The binder covered a surface of strands and loops on a putative beta-lactamase-inhibitor-like, PepSY-like protein from Parafilimonas. This surface mixed charged side chains, exposed backbone groups and hydrophobic leucines and isoleucines. All structures and binding effects described here were computed, not measured.

Target sequence: MAKAQLGKIPAAVTDAFAARYPHATHVEWHDKLHNYVAHFKLNSCIIMASFSSKGEWQGSERELEFSQLPGEVKDGFSKSKYAGREKKAAFEVQELGKPLRYRINVQKSGIQKKNLYFDVNGRLLKESITL

Starting binder, a 90-residue minibinder: QEEEDDEFTEEELVDMFDKFVYAGPYHKLPKKIKERLYKKFKKIAKKIQKKKGLSKEDKFKLLRKEFKKELEKEFREYIRRERAKAARRQ

Predicted complex (target, then binder):
């Protein structure tokens, strides 16, 4: 049984989640400013999936080991100015209406981190500051 | 209209806000309070973005510091109110 936060998640969202991810386990819900995000396990993968308040799927991120990144993405990262930074996490990013991307989270300083987004060919598309 | 590279994007502001609010005990705050906090967050961010002589990284640190004060204040007030409600139900 999924463990949701106490009664705050709209039925439209939990129904949409159950329909899309029927075999998910270890489900945790996070309400956010503009949407709802489920953190869960499926097929031994850790996944985060985002839904609107009306239950519309917006995208997902699947956690990867660095070895699981495409070779081109690993190459693009190794040629970036961030190659020497501590790698905190990597993700396969699927967003509604967009091509597949890869996000590498790196340590910047103290509490500051960066998200680096690569296309499937290893081109660095953008970076954003984060916690 | 294009943003300058050293300004926070809307995506970055929302991401930062969500991470501040979902850290530790703050995830318990009701949505109504989170919406009020977001308005304060945007006002603080707007003020900080106007500052000259600060890198985006320094502005990020300042924004985190200033907003954390407001978040802690709101959380203390919320907890105080919840304790008062519980006492009256006894």
């Amino acid at each position: 049984m999924a463990k949701a936060q106490l009664g705050k998640i709209p039925a439209a969202v939990t129904d949409a989640f159950a329909a899309r991810y029927p075999h998910a386990t270890h489900v945790e819900w996070h309400d956010k400013l503009h949407n709802y995000v489920a953190h869960f396990k499926l097929n031994s993968c850790i996944i985060m999936a985002s839904f609107s308040s009306k239950g519309e799927w917006q995208g997902s991120e699947r956690e990867l080991e660095f070895s699981q990144l495409p070779g081109e993405v690993k190459d693009g990262f190794s040629k970036s100015k961030y190659a020497g930074r501590e790698k905190k996490a990597a993700f396969e990013v699927q967003e509604l209406g967009k091509p597949l991307r890869y996000r590498i989270n790196v340590q910047k300083s103290g509490i500051q981190k960066k998200n680096l987004y690569f296309d499937v060919n290893g081109r660095l598309l953008k970076e954003s500051i984060t916690l | 209209q294009e943003e300058e590279d050293d300004e926070f994007t809307e995506e970055e502001l929302v991401d930062m806000f969500d991470k501040f609010v979902y850290a530790g005990p703050y995830h318990k705050l009701p949505k109504k309070i989170k919406e009020r906090l977001y308005k304060k967050f945007k006002k603080i961010a707007k003020k900080i973005q106007k500052k000259k002589g600060l890198s985006k990284e320094d502005k990020f640190k300042l924004l985190r510091k200033e907003f954390k004060k407001e978040l802690e204040k709101e959380f203390r007030e919320y907890i105080r109110r919840e304790r008062a409600k519980a006492a009256r139900r006894q």

In the starting model, binder helices 1 and 2 met the target around D31 to H34. Helix 1 also ran along target K126 to L131, while helix 3 reached target K108, I111, Q112, I129 and L131. Each candidate carried one replacement in the binder and was compared with the baseline, the best design up to that point.

## Candidate 1: Y22→S

Y22→S, in helix 1, came out ahead in the prediction. The tyrosine had packed against target D31 and K32 and hydrogen-bonded to their backbone, whereas serine made no lasting contact. However, binder K31 gained a hydrogen bond to the backbone of target N35 and packing against target Y36, and binder K34 bonded to the backbone of target D31. Binder R64 lost contact with target I111. Removing the bulky ring may have let helix 2 settle against the target. This candidate became the baseline.

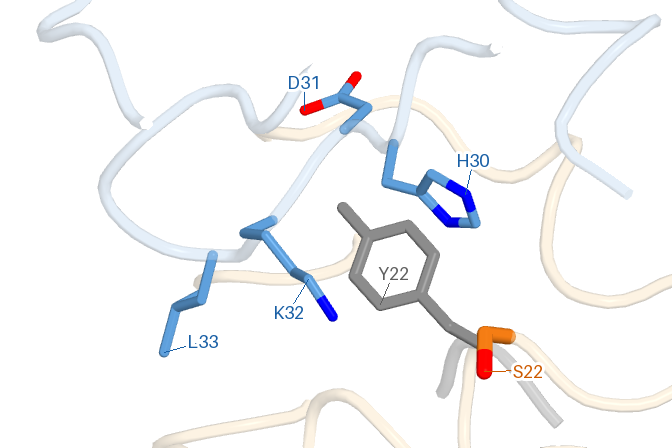
Y22→S beside target D31, K32 and L33, with the old side chain gray, the new one orange and target residues blue. Each close-up shows one of several predicted models, with close polar atoms joined by dashes; the text goes by what most predictions agree on, which may be fewer bonds.

## Candidate 2: K31→I

With K31→I in helix 2, the design ranked far lower. The lysine had formed a salt bridge with target D31, bonded to the backbone of target K32 and N35, and rested against target Y36. Isoleucine only grazed target L33, and binder K34 also lost its backbone hydrogen bond. A short, branched hydrocarbon supplies neither charge nor a hydrogen-bond donor, which probably explained the loss.

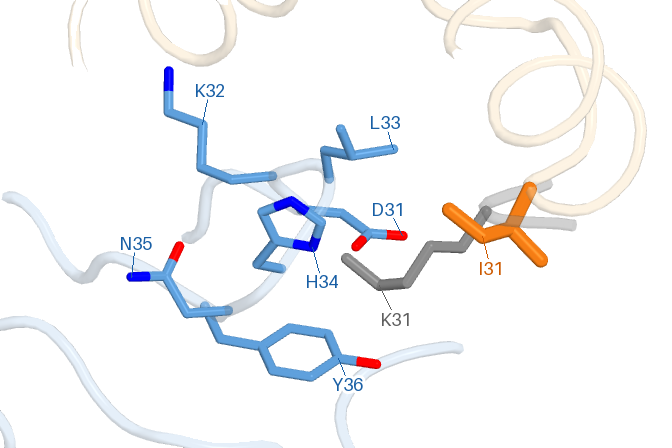
K31→I beside target D31, K32, N35 and Y36.

## Candidate 3: K34→R

K34→R, also in helix 2, left the score about level, and the baseline stood. Arginine kept the hydrogen bond to the backbone of target D31 and added a salt bridge with that residue. Meanwhile, binder K31 lost its bond to target N35, and binder E57 lost contacts with target G110 and I111. The added charge pair brought no net predicted gain.

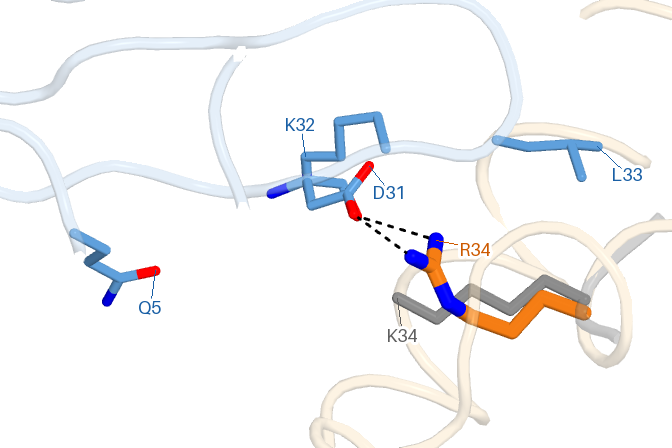
K34→R near target D31, K32 and L33.

## Candidate 4: K31→R

The replacement K31→R was inferior by the score. Arginine preserved the salt bridge with target D31 and hydrogen-bonded to target Y36 and the backbone of K32 and L33. Some new packing appeared elsewhere, but binder V14 and D18 lost contacts with target L33, and binder K34 lost its bond to target D31. The cost may have come from these surrounding shifts, since the charge pairing survived.

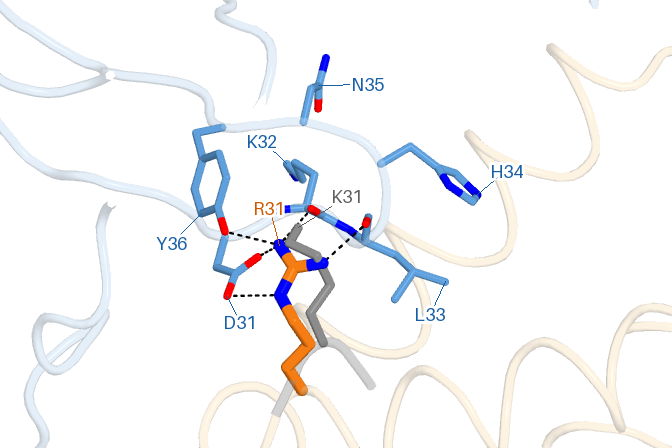
K31→R among target D31, K32, L33 and Y36.

## Candidate 5: E35→S

A predicted loss followed E35→S in helix 2. Glutamate and serine each only brushed target L33, so direct contacts did not explain it. Elsewhere, binder K31 lost its bond to target N35, and binder E57 traded contacts with target G110 and I111 for packing on Q112. Serine favors helices less than glutamate does, so an indirect effect was plausible.

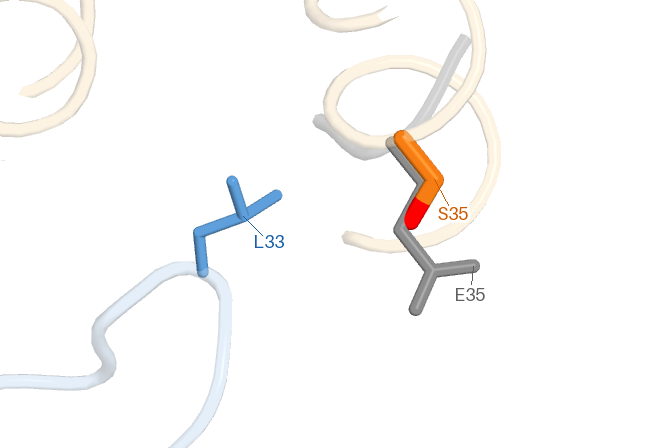
E35→S near target L33.

## Candidate 6: F60→L

F60→L, in helix 3, was superior by the score. In the baseline, phenylalanine had rested on target I111 and L131, and leucine reached Q112 and I129 as well. Binder K61 gained packing against target I111. Binder E57 gained packing against target S109 and exchanged a hydrogen bond with the side chain of target Q112 for one with its backbone. The smaller, more flexible leucine apparently fitted this hydrophobic patch better than a flat ring. The new baseline carried both Y22→S and F60→L.

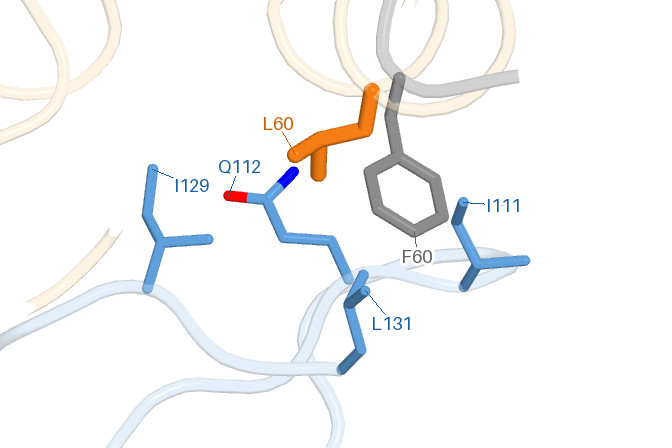
F60→L against target I111, Q112, I129 and L131.

## Candidate 7: R64→W

The prediction hardly moved with R64→W in helix 3, and arginine was retained. It had lain against target I111, while tryptophan found no persistent contact despite its large hydrophobic surface. The arginine's packing therefore seemed to contribute little.

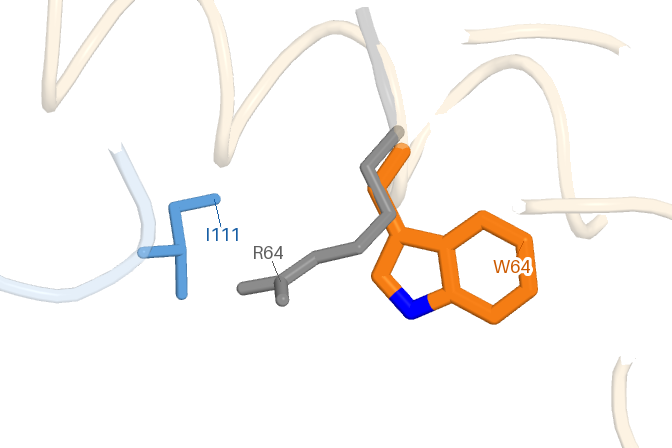
R64→W near target I111.

## Candidate 8: K28→N

K28→N, in the loop before helix 2, ranked about the same as the baseline and was not adopted. Both side chains made only glancing contact with target K8. Removing a positive charge near that lysine might have eased repulsion, but no benefit appeared.

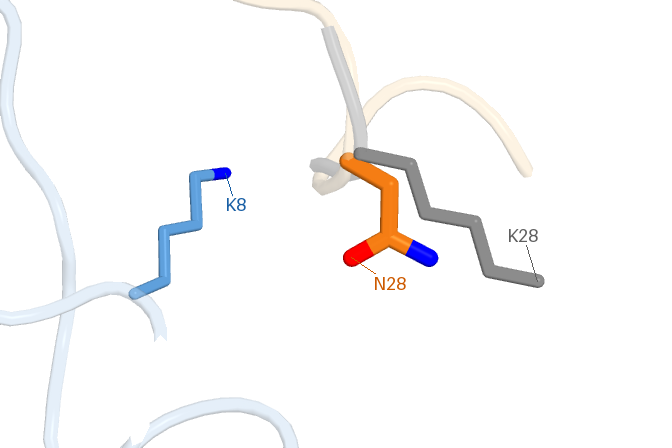
K28→N near target K8.

## Candidate 9: E57→R

E57→R, in helix 3, came out behind in the prediction. Glutamate had lain along target S109, G110 and I111, hydrogen-bonding to S109 and to the backbone of I111 and Q112. Arginine kept only packing against S109, and binder K61 lost contact with target I111. A carboxylate can accept hydrogen bonds from a loop's backbone NH groups, a role that arginine's side chain, a donor, was unlikely to fill.

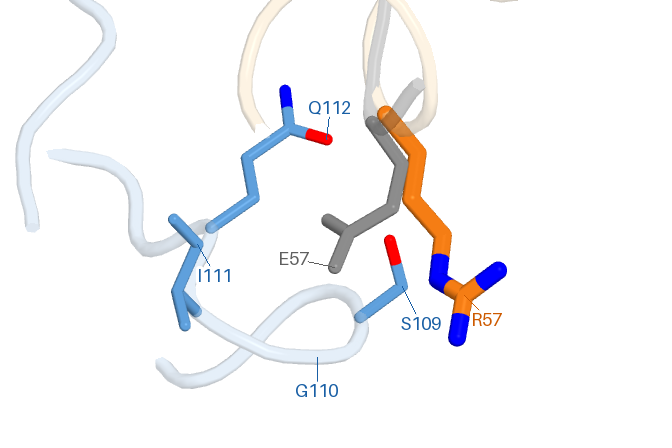
E57→R beside target S109, G110, I111 and Q112.

## Candidate 10: D18→G

The design with D18→G in helix 1 ranked lower. Aspartate had packed against target K32 and hydrogen-bonded to the backbone of target L33, whereas glycine scarcely reached K32. Losing that polar attachment was a likely cause, and glycine's flexibility may also have loosened the helix.

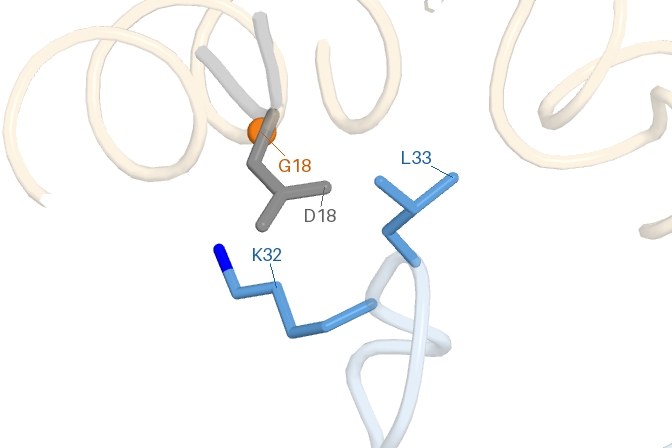
D18→G beside target K32 and L33.

## Candidate 11: E57→S

E57→S gave a predicted loss. Serine bonded to the backbone of target S109 but lacked glutamate's packing along the loop and its bonds to target I111 and Q112. Together with the arginine result, this suggested that polarity alone was insufficient and that the site suited an acceptor with glutamate's reach, and perhaps its charge.

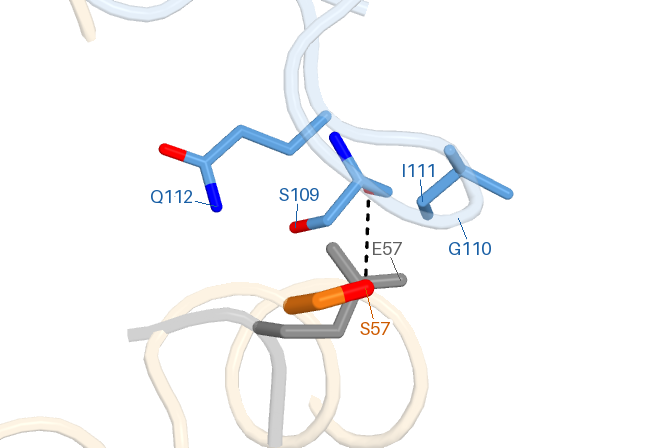
E57→S beside target S109, G110, I111 and Q112.

## Candidate 12: K34→H

K34→H was roughly even with the baseline, which stayed in place. Histidine gave up the hydrogen bond to the backbone of target D31 and only skimmed target L33, while binder K31 lost its packing on target Y36. Since neither adding nor removing an interaction at binder position 34 had mattered much, the position appeared tolerant.

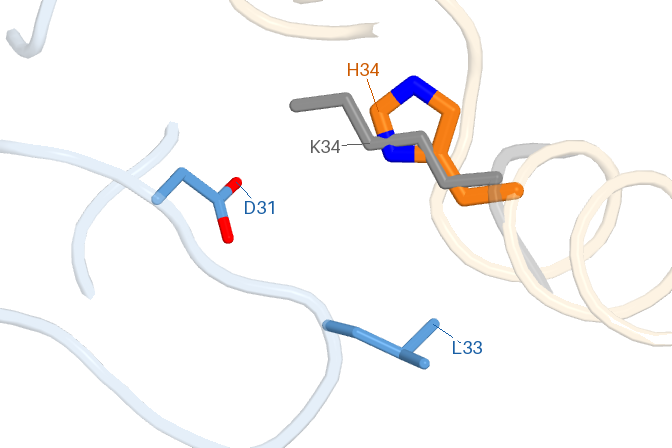
K34→H near target D31 and L33.

## Candidate 13: L60→K

L60→K was far inferior by the score. Leucine had nestled among target I111, Q112, I129 and L131. With lysine, the binder could not be placed reliably on the target, so no new contacts could be read. Burying a charge in this largely hydrophobic patch would be costly, which offered a likely explanation.

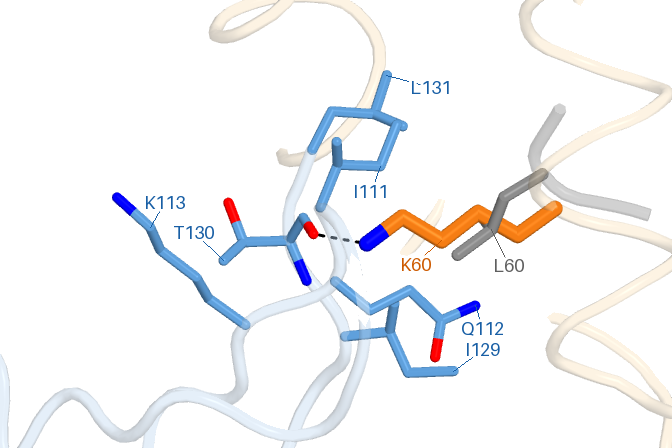
L60→K with target I111, Q112, I129 and L131.

## Candidate 14: D18→Y

The prediction put D18→Y behind the baseline. Tyrosine kept the packing against target K32 and added packing and a hydrogen bond with target H30. It lacked aspartate's bond to the backbone of target L33, however, and binder K31 lost contact with target Y36. The new contacts apparently did not compensate.

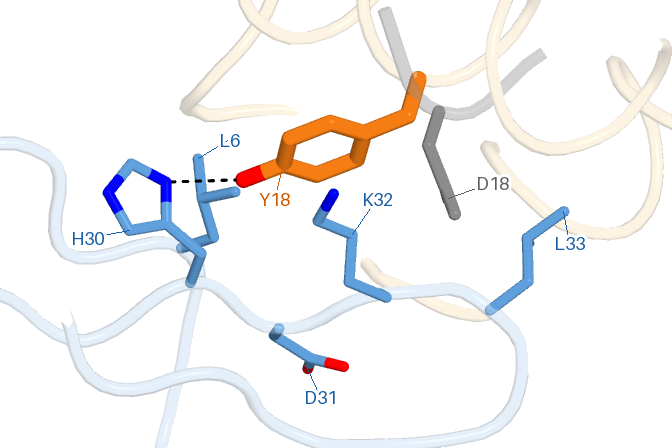
D18→Y near target H30, K32 and L33.

## Candidate 15: M16→W

M16→W, in helix 1, ranked lower. Methionine had rested on target L131. Tryptophan kept that contact, packed against target I129 and bonded to its backbone. Yet binder F8 lost its packing on target I129, and binder L60 lost both I111 and I129. The large ring seemed to crowd out neighbors that already served this patch well.

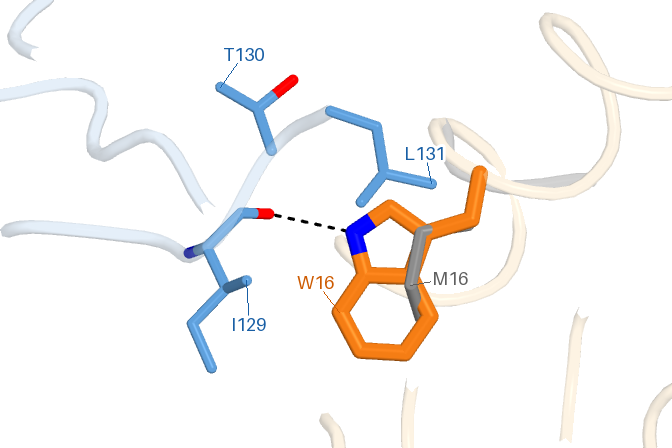
M16→W against target I129, T130 and L131.

## Candidate 16: K31→R

On the baseline containing L60, K31→R scored about the same, and lysine was retained. Arginine kept the salt bridge with target D31, the bond to the backbone of K32 and the packing on Y36, adding hydrogen bonds to Y36 and the backbone of L33. The surrounding contacts lost in candidate 4 were not disturbed here. The effect of a conservative replacement thus appeared to depend on the rest of the interface.

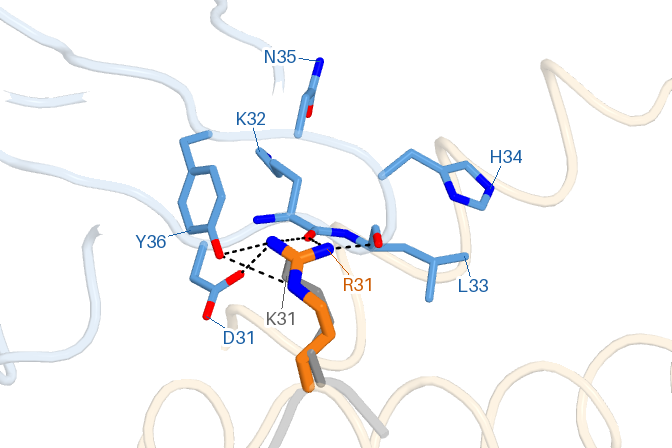
K31→R beside target D31, K32, L33 and Y36.

## Candidate 17: D18→V

D18→V proved inferior by the score. Valine still packed against target K32, but its side chain could not bond to the backbone of target L33. Binder K31 shifted its backbone bond from target K32 to L33 and lost contact with Y36, while binder E57 gained a bond to target G110. Glycine, tyrosine and valine all lacked aspartate's bond to L33 and its negative charge near K32, so either feature could have mattered.

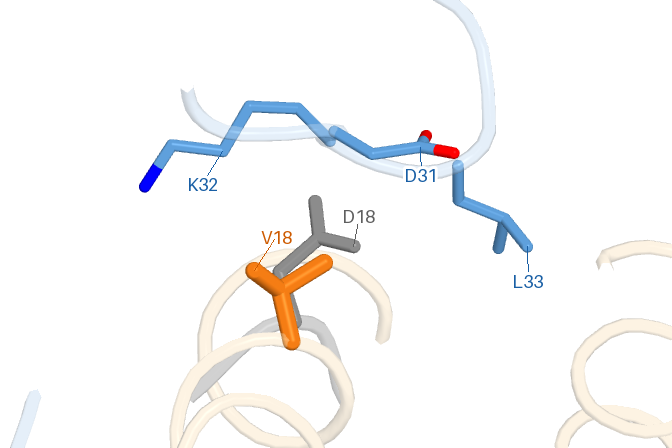
D18→V near target D31, K32 and L33.

## Candidate 18: Q1→N

Q1→N, at the binder's N terminus, made no appreciable difference to the prediction and was not kept. Neither residue maintained contact with the target, so shortening the side chain had little to affect.

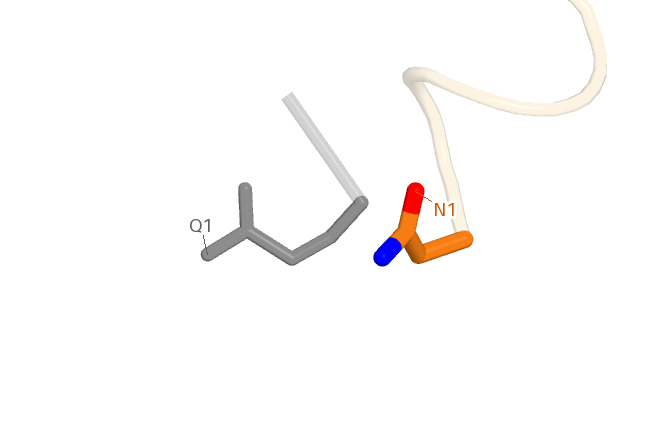
Q1→N, with no target residue close enough to be drawn.

## The resulting design

The best design was candidate 6, carrying Y22→S and F60→L. It ranked far higher than the start, and its interface was predicted with confidence.

Final sequence: QEEEDDEFTEEELVDMFDKFVSAGPYHKLPKKIKERLYKKFKKIAKKIQKKKGLSKEDKLKLLRKEFKKELEKEFREYIRRERAKAARRQ

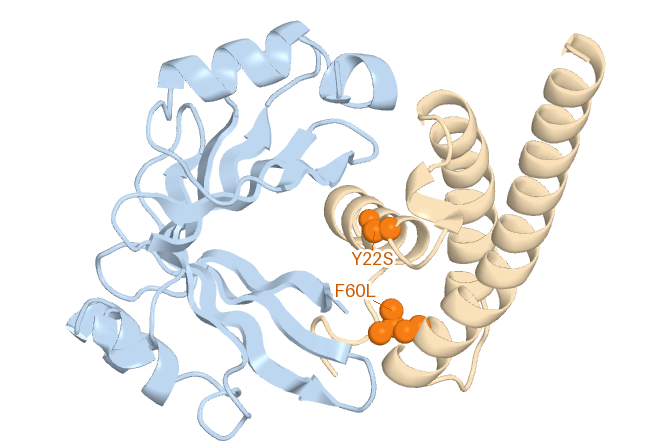
The final complex, with the target pale blue, the binder pale orange and the side chains that differ from the start as orange spheres.

## What the target wanted from a binder

On the patch formed by target I111, Q112, I129 and L131, the predictions favored a medium-sized hydrophobic side chain at binder position 60. Leucine surpassed phenylalanine, and lysine brought a large predicted loss. Beside it, methionine at binder position 16 was preferred to the bulkier tryptophan.

At the loops, the predictions favored polar groups matched to the target's backbone. These were glutamate at binder position 57, facing target S109 to Q112, and aspartate at position 18, facing target K32 and L33. Binder position 31 called for a long, positive side chain to pair with target D31, with lysine the more dependable choice. Serine was preferred to tyrosine at binder position 22, and glutamate to serine at 35.

Binder positions 1, 28, 34 and 64 tolerated the replacements tried. Other modelled contacts went untested, including binder V14, F17 and Y38 on target L33, and binder D15 and K19 with target T130. Overall, the predictions argued against placing charge in the hydrophobic patch, removing the polar partners of the loops, or adding bulk that displaced neighboring contacts.